The binder, an antibody Fv, covered a surface of helices, loops and a short stretch of strand on a response regulator receiver domain from Terriglobia. The surface offered small hydrophobic side chains, exposed backbone and several charged residues. Nothing was measured in a laboratory: all structures were predicted, and each effect was judged from the modelled interface.

Target sequence: MAKLLLAEDDEFSRDMLVRRLERSGYETLAAPDGREAWRLARLHRPDLILMDLDMPVMDGRTAIRKLKSDPLTSPIPIIVLTAHTSVEDVAGAVGAGCQAYEAKPIVFRRLLERIEGLLQAVRPE

Starting design: VH: QVQLVQSGAEVKKPGSSVKVSCKASGYNIRYHQMHWVRQAPGQGLEWMGVILPFINIGDYNQRFKGRVTITADESTSTAYMELSSLRSEDTAVYYCARTGIRIPAMNYWGQGTLVTVSS VL: DIVMTQTPLSLSVTPGQPASISCRSSRSLDEDEVPDSLHWYLQKPGQSPQLLIYKVSNRFIGVPDRFSGSGSGTDFTLKISRVEAEDVGVYYCSQYLPSSYTFGQGTKLEIK

A model of the two together, with the target as the first chain:
Amino acid sequence: MAKLLLAEDDEFSRDMLVRRLERSGYETLAAPDGREAWRLARLHRPDLILMDLDMPVMDGRTAIRKLKSDPLTSPIPIIVLTAHTSVEDVAGAVGAGCQAYEAKPIVFRRLLERIEGLLQAVRPE
Amino acid sequence: QVQLVQSGAEVKKPGSSVKVSCKASGYNIRYHQMHWVRQAPGQGLEWMGVILPFINIGDYNQRFKGRVTITADESTSTAYMELSSLRSEDTAVYYCARTGIRIPAMNYWGQGTLVTVSS
Amino acid sequence: DIVMTQTPLSLSVTPGQPASISCRSSRSLDEDEVPDSLHWYLQKPGQSPQLLIYKVSNRFIGVPDRFSGSGSGTDFTLKISRVEAEDVGVYYCSQYLPSSYTFGQGTKLEIK
């Protein structure tokens, strides 16, 4: 059973998405900001991170950079979730080291496909 | 086996453009970042930019912003780097290199493509 | 941008003797979460670069155990316990940050 970490500052959206992911067979941890996401990732070593780009304390781009630079968490694939779809925002997430991108509003079936695709891609390494 | 095979050497005139291809095999390119790195004769390595083929949007070293475009085509498993407004100092060997997902380093490199810019 | 500074820039080593290459990151002290994800590459004469060590101390597949990496913070070291003729080439450290993959200047290793 794969373990996911969801970083999302909106409590309602966070709780709803956690419930849907757990119903789909994933163990899910949640963080309200990028700093907590980085802390929990170091502590729990999730198999994949879902990262909202717009968060308080530490924004998602900064959080991706931290995760990908930290030897403990750098192996963990990251899917970016965001309502902000400008070319600059997406390029910044790629430059920070993300592996996939999903625009809000989330199409849940498509998100599940991306999660499974990434988890499969990581296995050969 | 992971393999990156680049297009052949090119000779270009100042002011023109060059587009180098990098064909990947032995893995699914979708989720692996592809980097471009160049090396002028007798010089060190210089990072140019990165693409994630899944998104097909590149991020670039600011030194090349406005002149470099990096793209990828999942259907042909090929990444491209295009450098415009060529100058003599752009003479270099251009490498593609992919990172792993769990190994966040350039773990496989293409053979390099010599681009010579001369009048 | 982070500047990666390697020392020495050139080394001549008698076969069988050890070698040590230093890499220092210019990262400011006011960023106490500076990443330690540092990689080492070797470019042998006439070849593409190849990965030696990733994440400071992990040898990539096929790399002999005479190569080792260490360090933390801003200071990192690559060591070769006993240099062999096949080890000649230019060694590069690199560090990753968003929009910046920075290489050191390179250290050329030669056999004496």

Residues were numbered sequentially along each chain, not by an antibody scheme. Each mutant was made from, and compared with, the best design so far, called the parent.

The first mutant paired heavy-chain F54Q with light-chain Y96F. In CDR-H2, F54 had rested on target A100 and R114, while Y96 in CDR-L3 had hydrogen-bonded to the backbone of target G95 and A96. The mutant behaved in the model as an improved binder and became the parent. Q54 still contacted A100 and added a hydrogen bond to the backbone of target Y101, whereas F96 only grazed G95. An amide suits exposed strand backbone, which may explain the gain, although neither swap was tested alone.

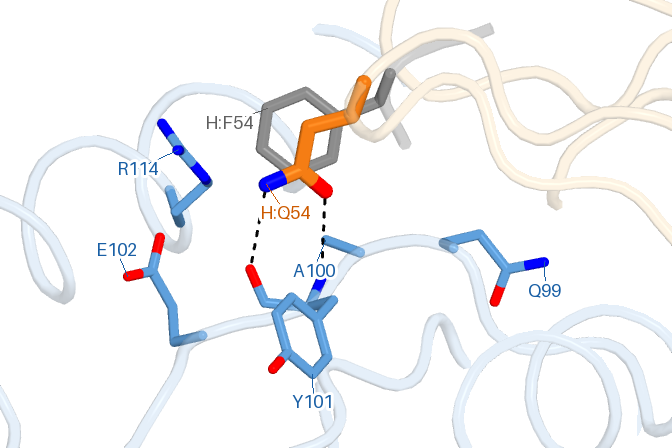
Heavy-chain F54Q near target Q99, A100, Y101, E102 and R114, with the old side chain gray, the new one orange and target residues blue. The close-ups each come from a single predicted structure, whose polar contacts are dashed; some don't hold up in repeat predictions, and the text doesn't count them.

Heavy-chain G100Y and I101K both altered CDR-H3. G100 had brushed target E125, and I101 had lain against target P77, Q99, A121 and V122, its backbone hydrogen-bonded to E125. With these swaps, predicted binding weakened sharply. K101 formed a salt bridge to E125 but lost the isoleucine's contacts, Y100 found no stable partner, and heavy-chain R102 lost its backbone bond to E125. The charge pair probably could not replace the nonpolar packing, though the tyrosine may have contributed.

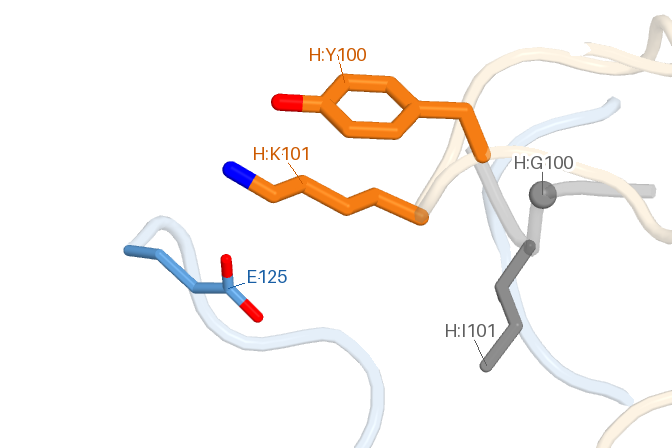
Heavy-chain I101K and G100Y near target E125, with the old binder overlaid on the new pose.

Heavy-chain H32R replaced a CDR-H1 histidine that had hydrogen-bonded to target E125. According to the prediction, the mutant bound about as well as the parent, which was retained. R32 made a salt bridge to E125 and a hydrogen bond to the backbone of target A121. The cost of stripping water from these polar groups may have offset their benefit.

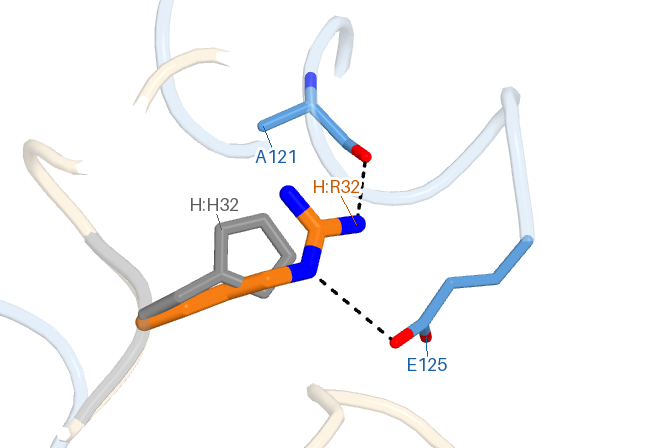
Heavy-chain H32R beside target A121 and E125.

Light-chain S37L changed a CDR-L1 serine that had no consistent target contact in the parent. The mutant was modelled as a better binder, and the swap was carried forward. L37 settled against target S69 and P71, suggesting that the larger nonpolar side chain filled a gap beside this loop.

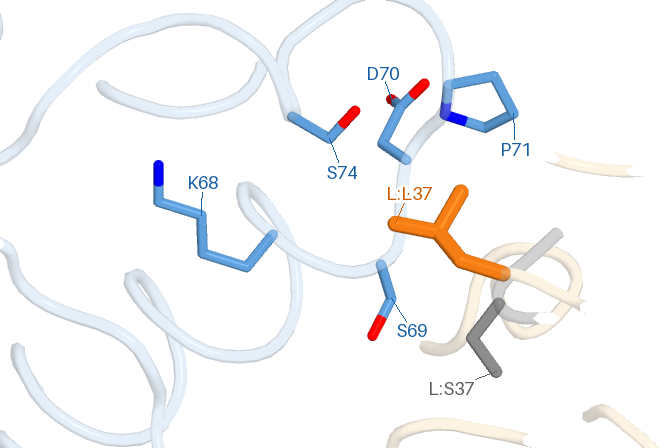
Light-chain S37L with target K68, S69, D70, P71 and S74.

In the same CDR, light-chain P35D removed a proline that had only skimmed target S69. Computed binding held steady, and the swap was not kept. D35 made no lasting contact, and light-chain K55 lost a hydrogen bond to the backbone of target P71. The proline's contact apparently mattered little.

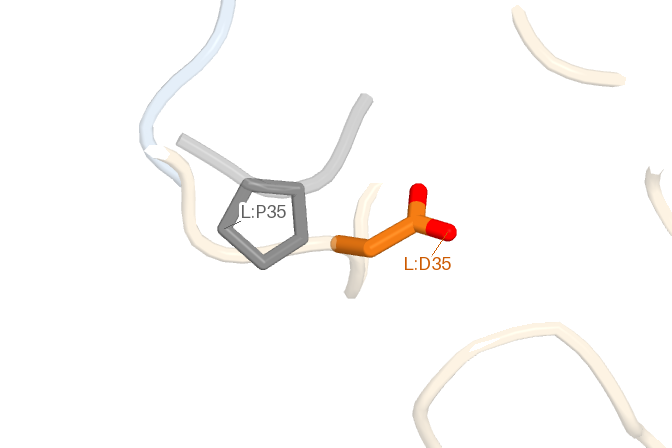
Light-chain P35D, with no target residue near enough to draw.

Heavy-chain Y31F was combined with light-chain V34I. Y31 in CDR-H1 had covered target A100, R114, G117 and L118, and V34 in CDR-L1 had met target W38, S69 and D70. The prediction put this mutant level with the parent, which stayed. F31 preserved the tyrosine's contacts, implying that the ring did the packing. I34 lost its hold on the target without evident net cost.

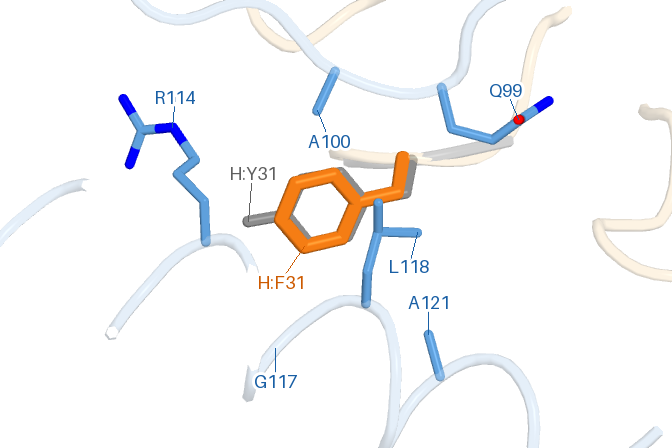
Heavy-chain Y31F among target Q99, A100, R114, G117, L118 and A121.

Heavy-chain G100R came with light-chain D32Y in CDR-L1. G100 had been in marginal contact with target E125, and D32 with target W38 and K66. The mutant behaved as the parent's predicted equal and was set aside. R100 gained a salt bridge to E125, but heavy-chain I101 and R102 lost their backbone bonds to it, possibly an even trade. Y32 had no regular partner.

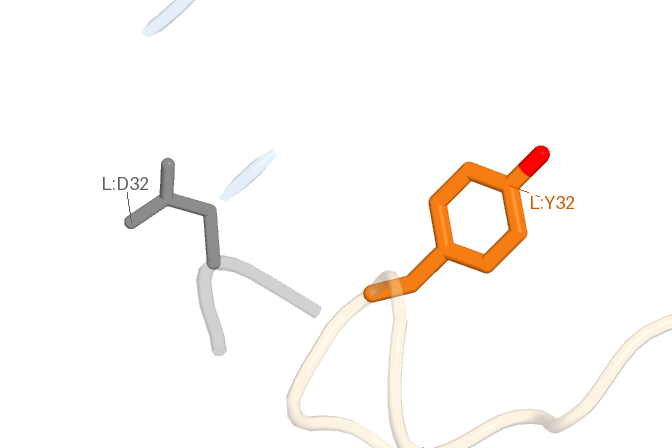
Light-chain D32Y, with the old binder overlaid on the new pose and no target residue in drawing range.

Heavy-chain L52P replaced a CDR-H2 leucine seated on target V94, Q99 and A100. With this swap, expected binding fell steeply, and the model could not place the binder reliably. Proline lacks both leucine's reach and a backbone NH, so it probably removed packing and may have distorted the loop.

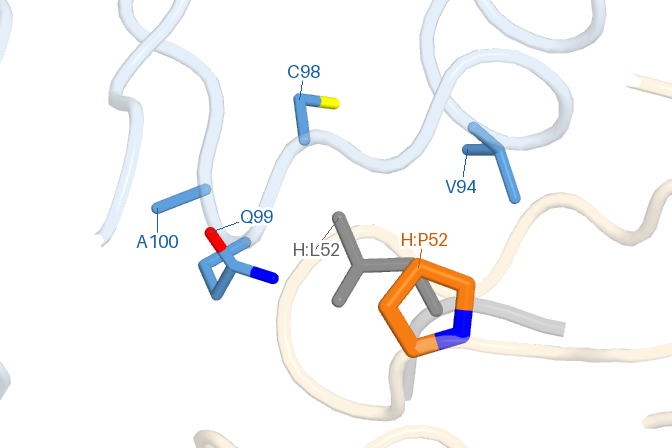
Heavy-chain L52P with target V94, C98, Q99 and A100.

Heavy-chain R102K was paired with light-chain Y101D. R102 in CDR-H3 had lain along target P75, V122 and E125, with a backbone bond to E125, while the CDR-L3 tyrosine had no persistent contact. The mutant was predicted to bind better than the parent and replaced it. K102 reproduced the arginine's contacts and D101 gained none, so the contacts did not explain the improvement or assign it to either swap.

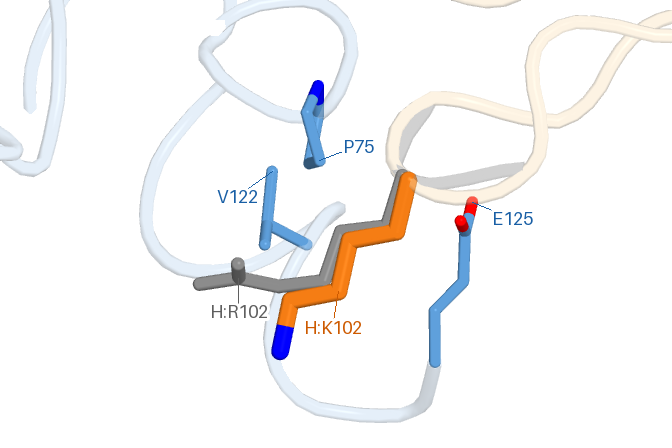
Heavy-chain R102K beside target P75, V122 and E125.

Heavy-chain I57V shortened a CDR-H2 residue that had leaned on target V90 and A91. In the model it behaved as an equivalent binder, and the parent stood. V57 reached the same helix residues, so the extra carbon seemed dispensable.

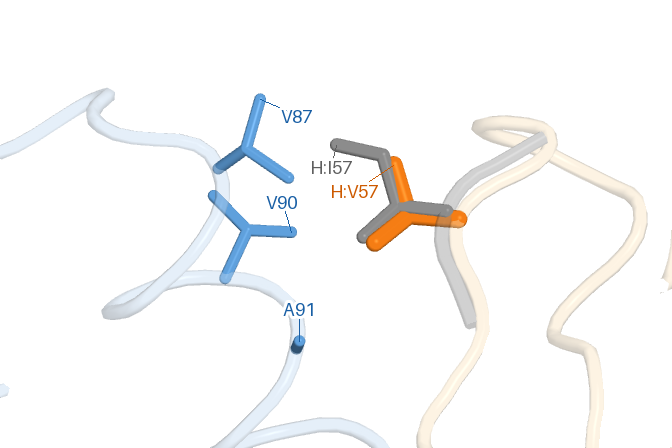
Heavy-chain I57V facing target V87, V90 and A91.

Heavy-chain G58A changed the adjacent glycine, which had just reached target A91. With this swap, predicted binding improved, giving a new parent. A58 touched A91 no more firmly, although light-chain K55 gained packing against target P71. Alanine may have steadied the CDR-H2 backbone, since its own contacts offered no explanation.

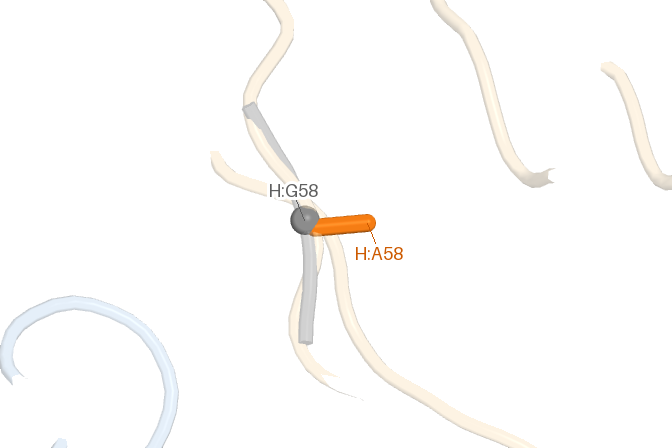
Heavy-chain G58A, with no target residue close enough to show.

Heavy-chain R98I in CDR-H3 accompanied light-chain L97F in CDR-L3. R98 had lightly touched target E125, as L97 had target S69. According to the prediction, the mutant bound worse than the parent. Neither new residue engaged the target steadily, heavy-chain I101 lost its backbone bond to E125, and light-chain contacts with target W38 and P71 were reduced. Either swap might have shifted neighboring loops.

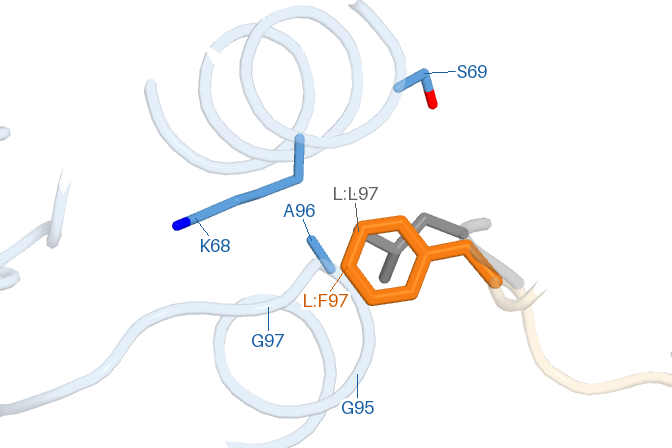
Light-chain L97F near target K68, S69, G95, A96 and G97.

Light-chain R27Y altered a CDR-L1 residue with no stable target contact. The mutant was computed to match the parent and was not adopted. Y27 likewise stayed unengaged, consistent with a peripheral position, though light-chain K55 lost its packing against target P71.

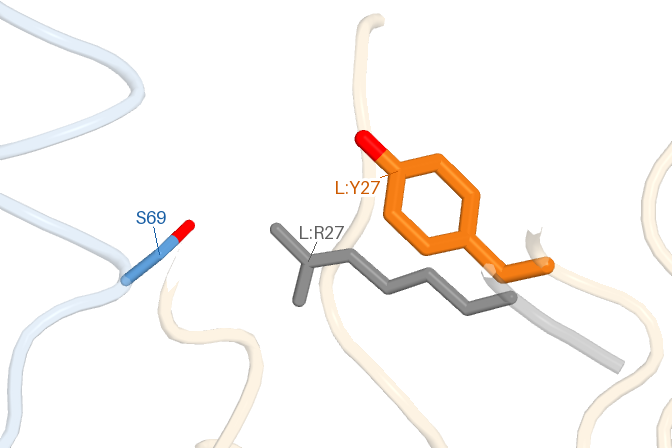
Light-chain R27Y with target S69.

Light-chain D32L replaced the aspartate that grazed target W38 and K66. With this swap, modelled binding weakened, and the parent remained. L32 made no sustained contact. A negative charge may suit this basic edge of the target, but the explanation is tentative: D32Y had also removed the charge without net loss, albeit alongside heavy-chain G100R.

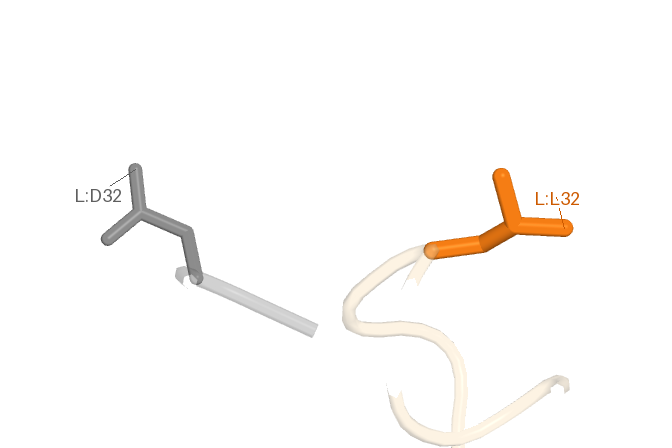
Light-chain D32L, with the old binder overlaid on the new pose and no target residue near enough to appear.

Heavy-chain N28T and H32F both lay in CDR-H1. N28 had no regular contact, and H32 had hydrogen-bonded to target E125. The mutant was predicted to bind better than the parent, and both swaps were kept. F32 pressed against target A121, T28 remained unengaged, and heavy-chain Y31 gained a hydrogen bond to target R114, while CDR-H3 gave up packing on target A121 and P75. A ring plausibly suits the small nonpolar alanine, but the two swaps were not separated.

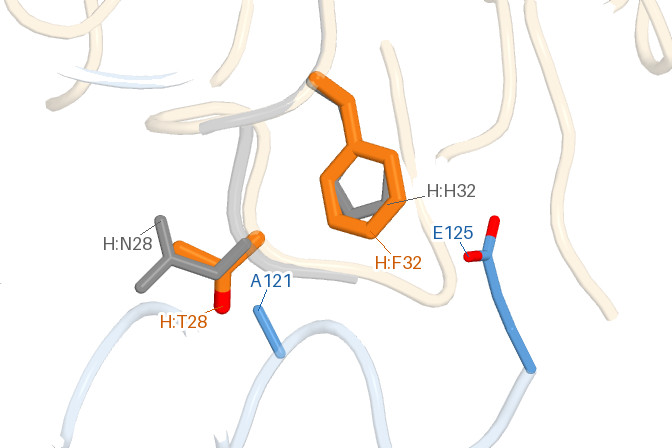
Heavy-chain H32F and N28T with target A121 and E125.

This mutant was the best design overall and was predicted to bind far better than the start. It carried heavy-chain N28T, H32F, F54Q, G58A and R102K, and light-chain S37L, Y96F and Y101D.

Final design: VH: QVQLVQSGAEVKKPGSSVKVSCKASGYTIRYFQMHWVRQAPGQGLEWMGVILPQINIADYNQRFKGRVTITADESTSTAYMELSSLRSEDTAVYYCARTGIKIPAMNYWGQGTLVTVSS VL: DIVMTQTPLSLSVTPGQPASISCRSSRSLDEDEVPDLLHWYLQKPGQSPQLLIYKVSNRFIGVPDRFSGSGSGTDFTLKISRVEAEDVGVYYCSQFLPSSDTFGQGTKLEIK

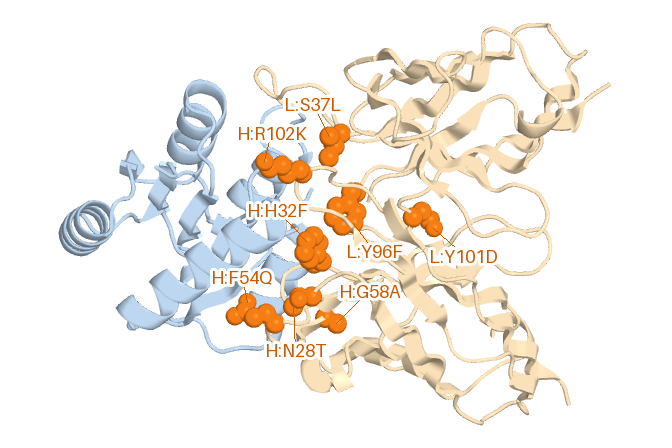
The final complex, with the target pale blue, the binder pale orange and side chains that differ from the start as orange spheres.

The predictions favored nonpolar packing supported by hydrogen bonds to the target backbone. On the heavy chain, this meant aromatic rings at 31 and 32 against the target helix spanning R114 to A121, leucine at 52 on target V94, isoleucine or valine at 57 on target V90 and A91, and isoleucine at 101 on target P77 and V122. Heavy-chain Q33 and Q54 bonded to exposed backbone, alanine was preferred to glycine at 58, and R98 and the CDR-H3 backbone held target E125. On the light chain, the predictions favored leucine at 37 against the target P71 loop and aspartate at 32, which finally paired with target R35. They disfavored heavy-chain L52P, light-chain D32L, heavy-chain G100Y with I101K, and heavy-chain R98I with light-chain L97F. No mutant that introduced a new basic residue to pair with target E125 improved predicted binding.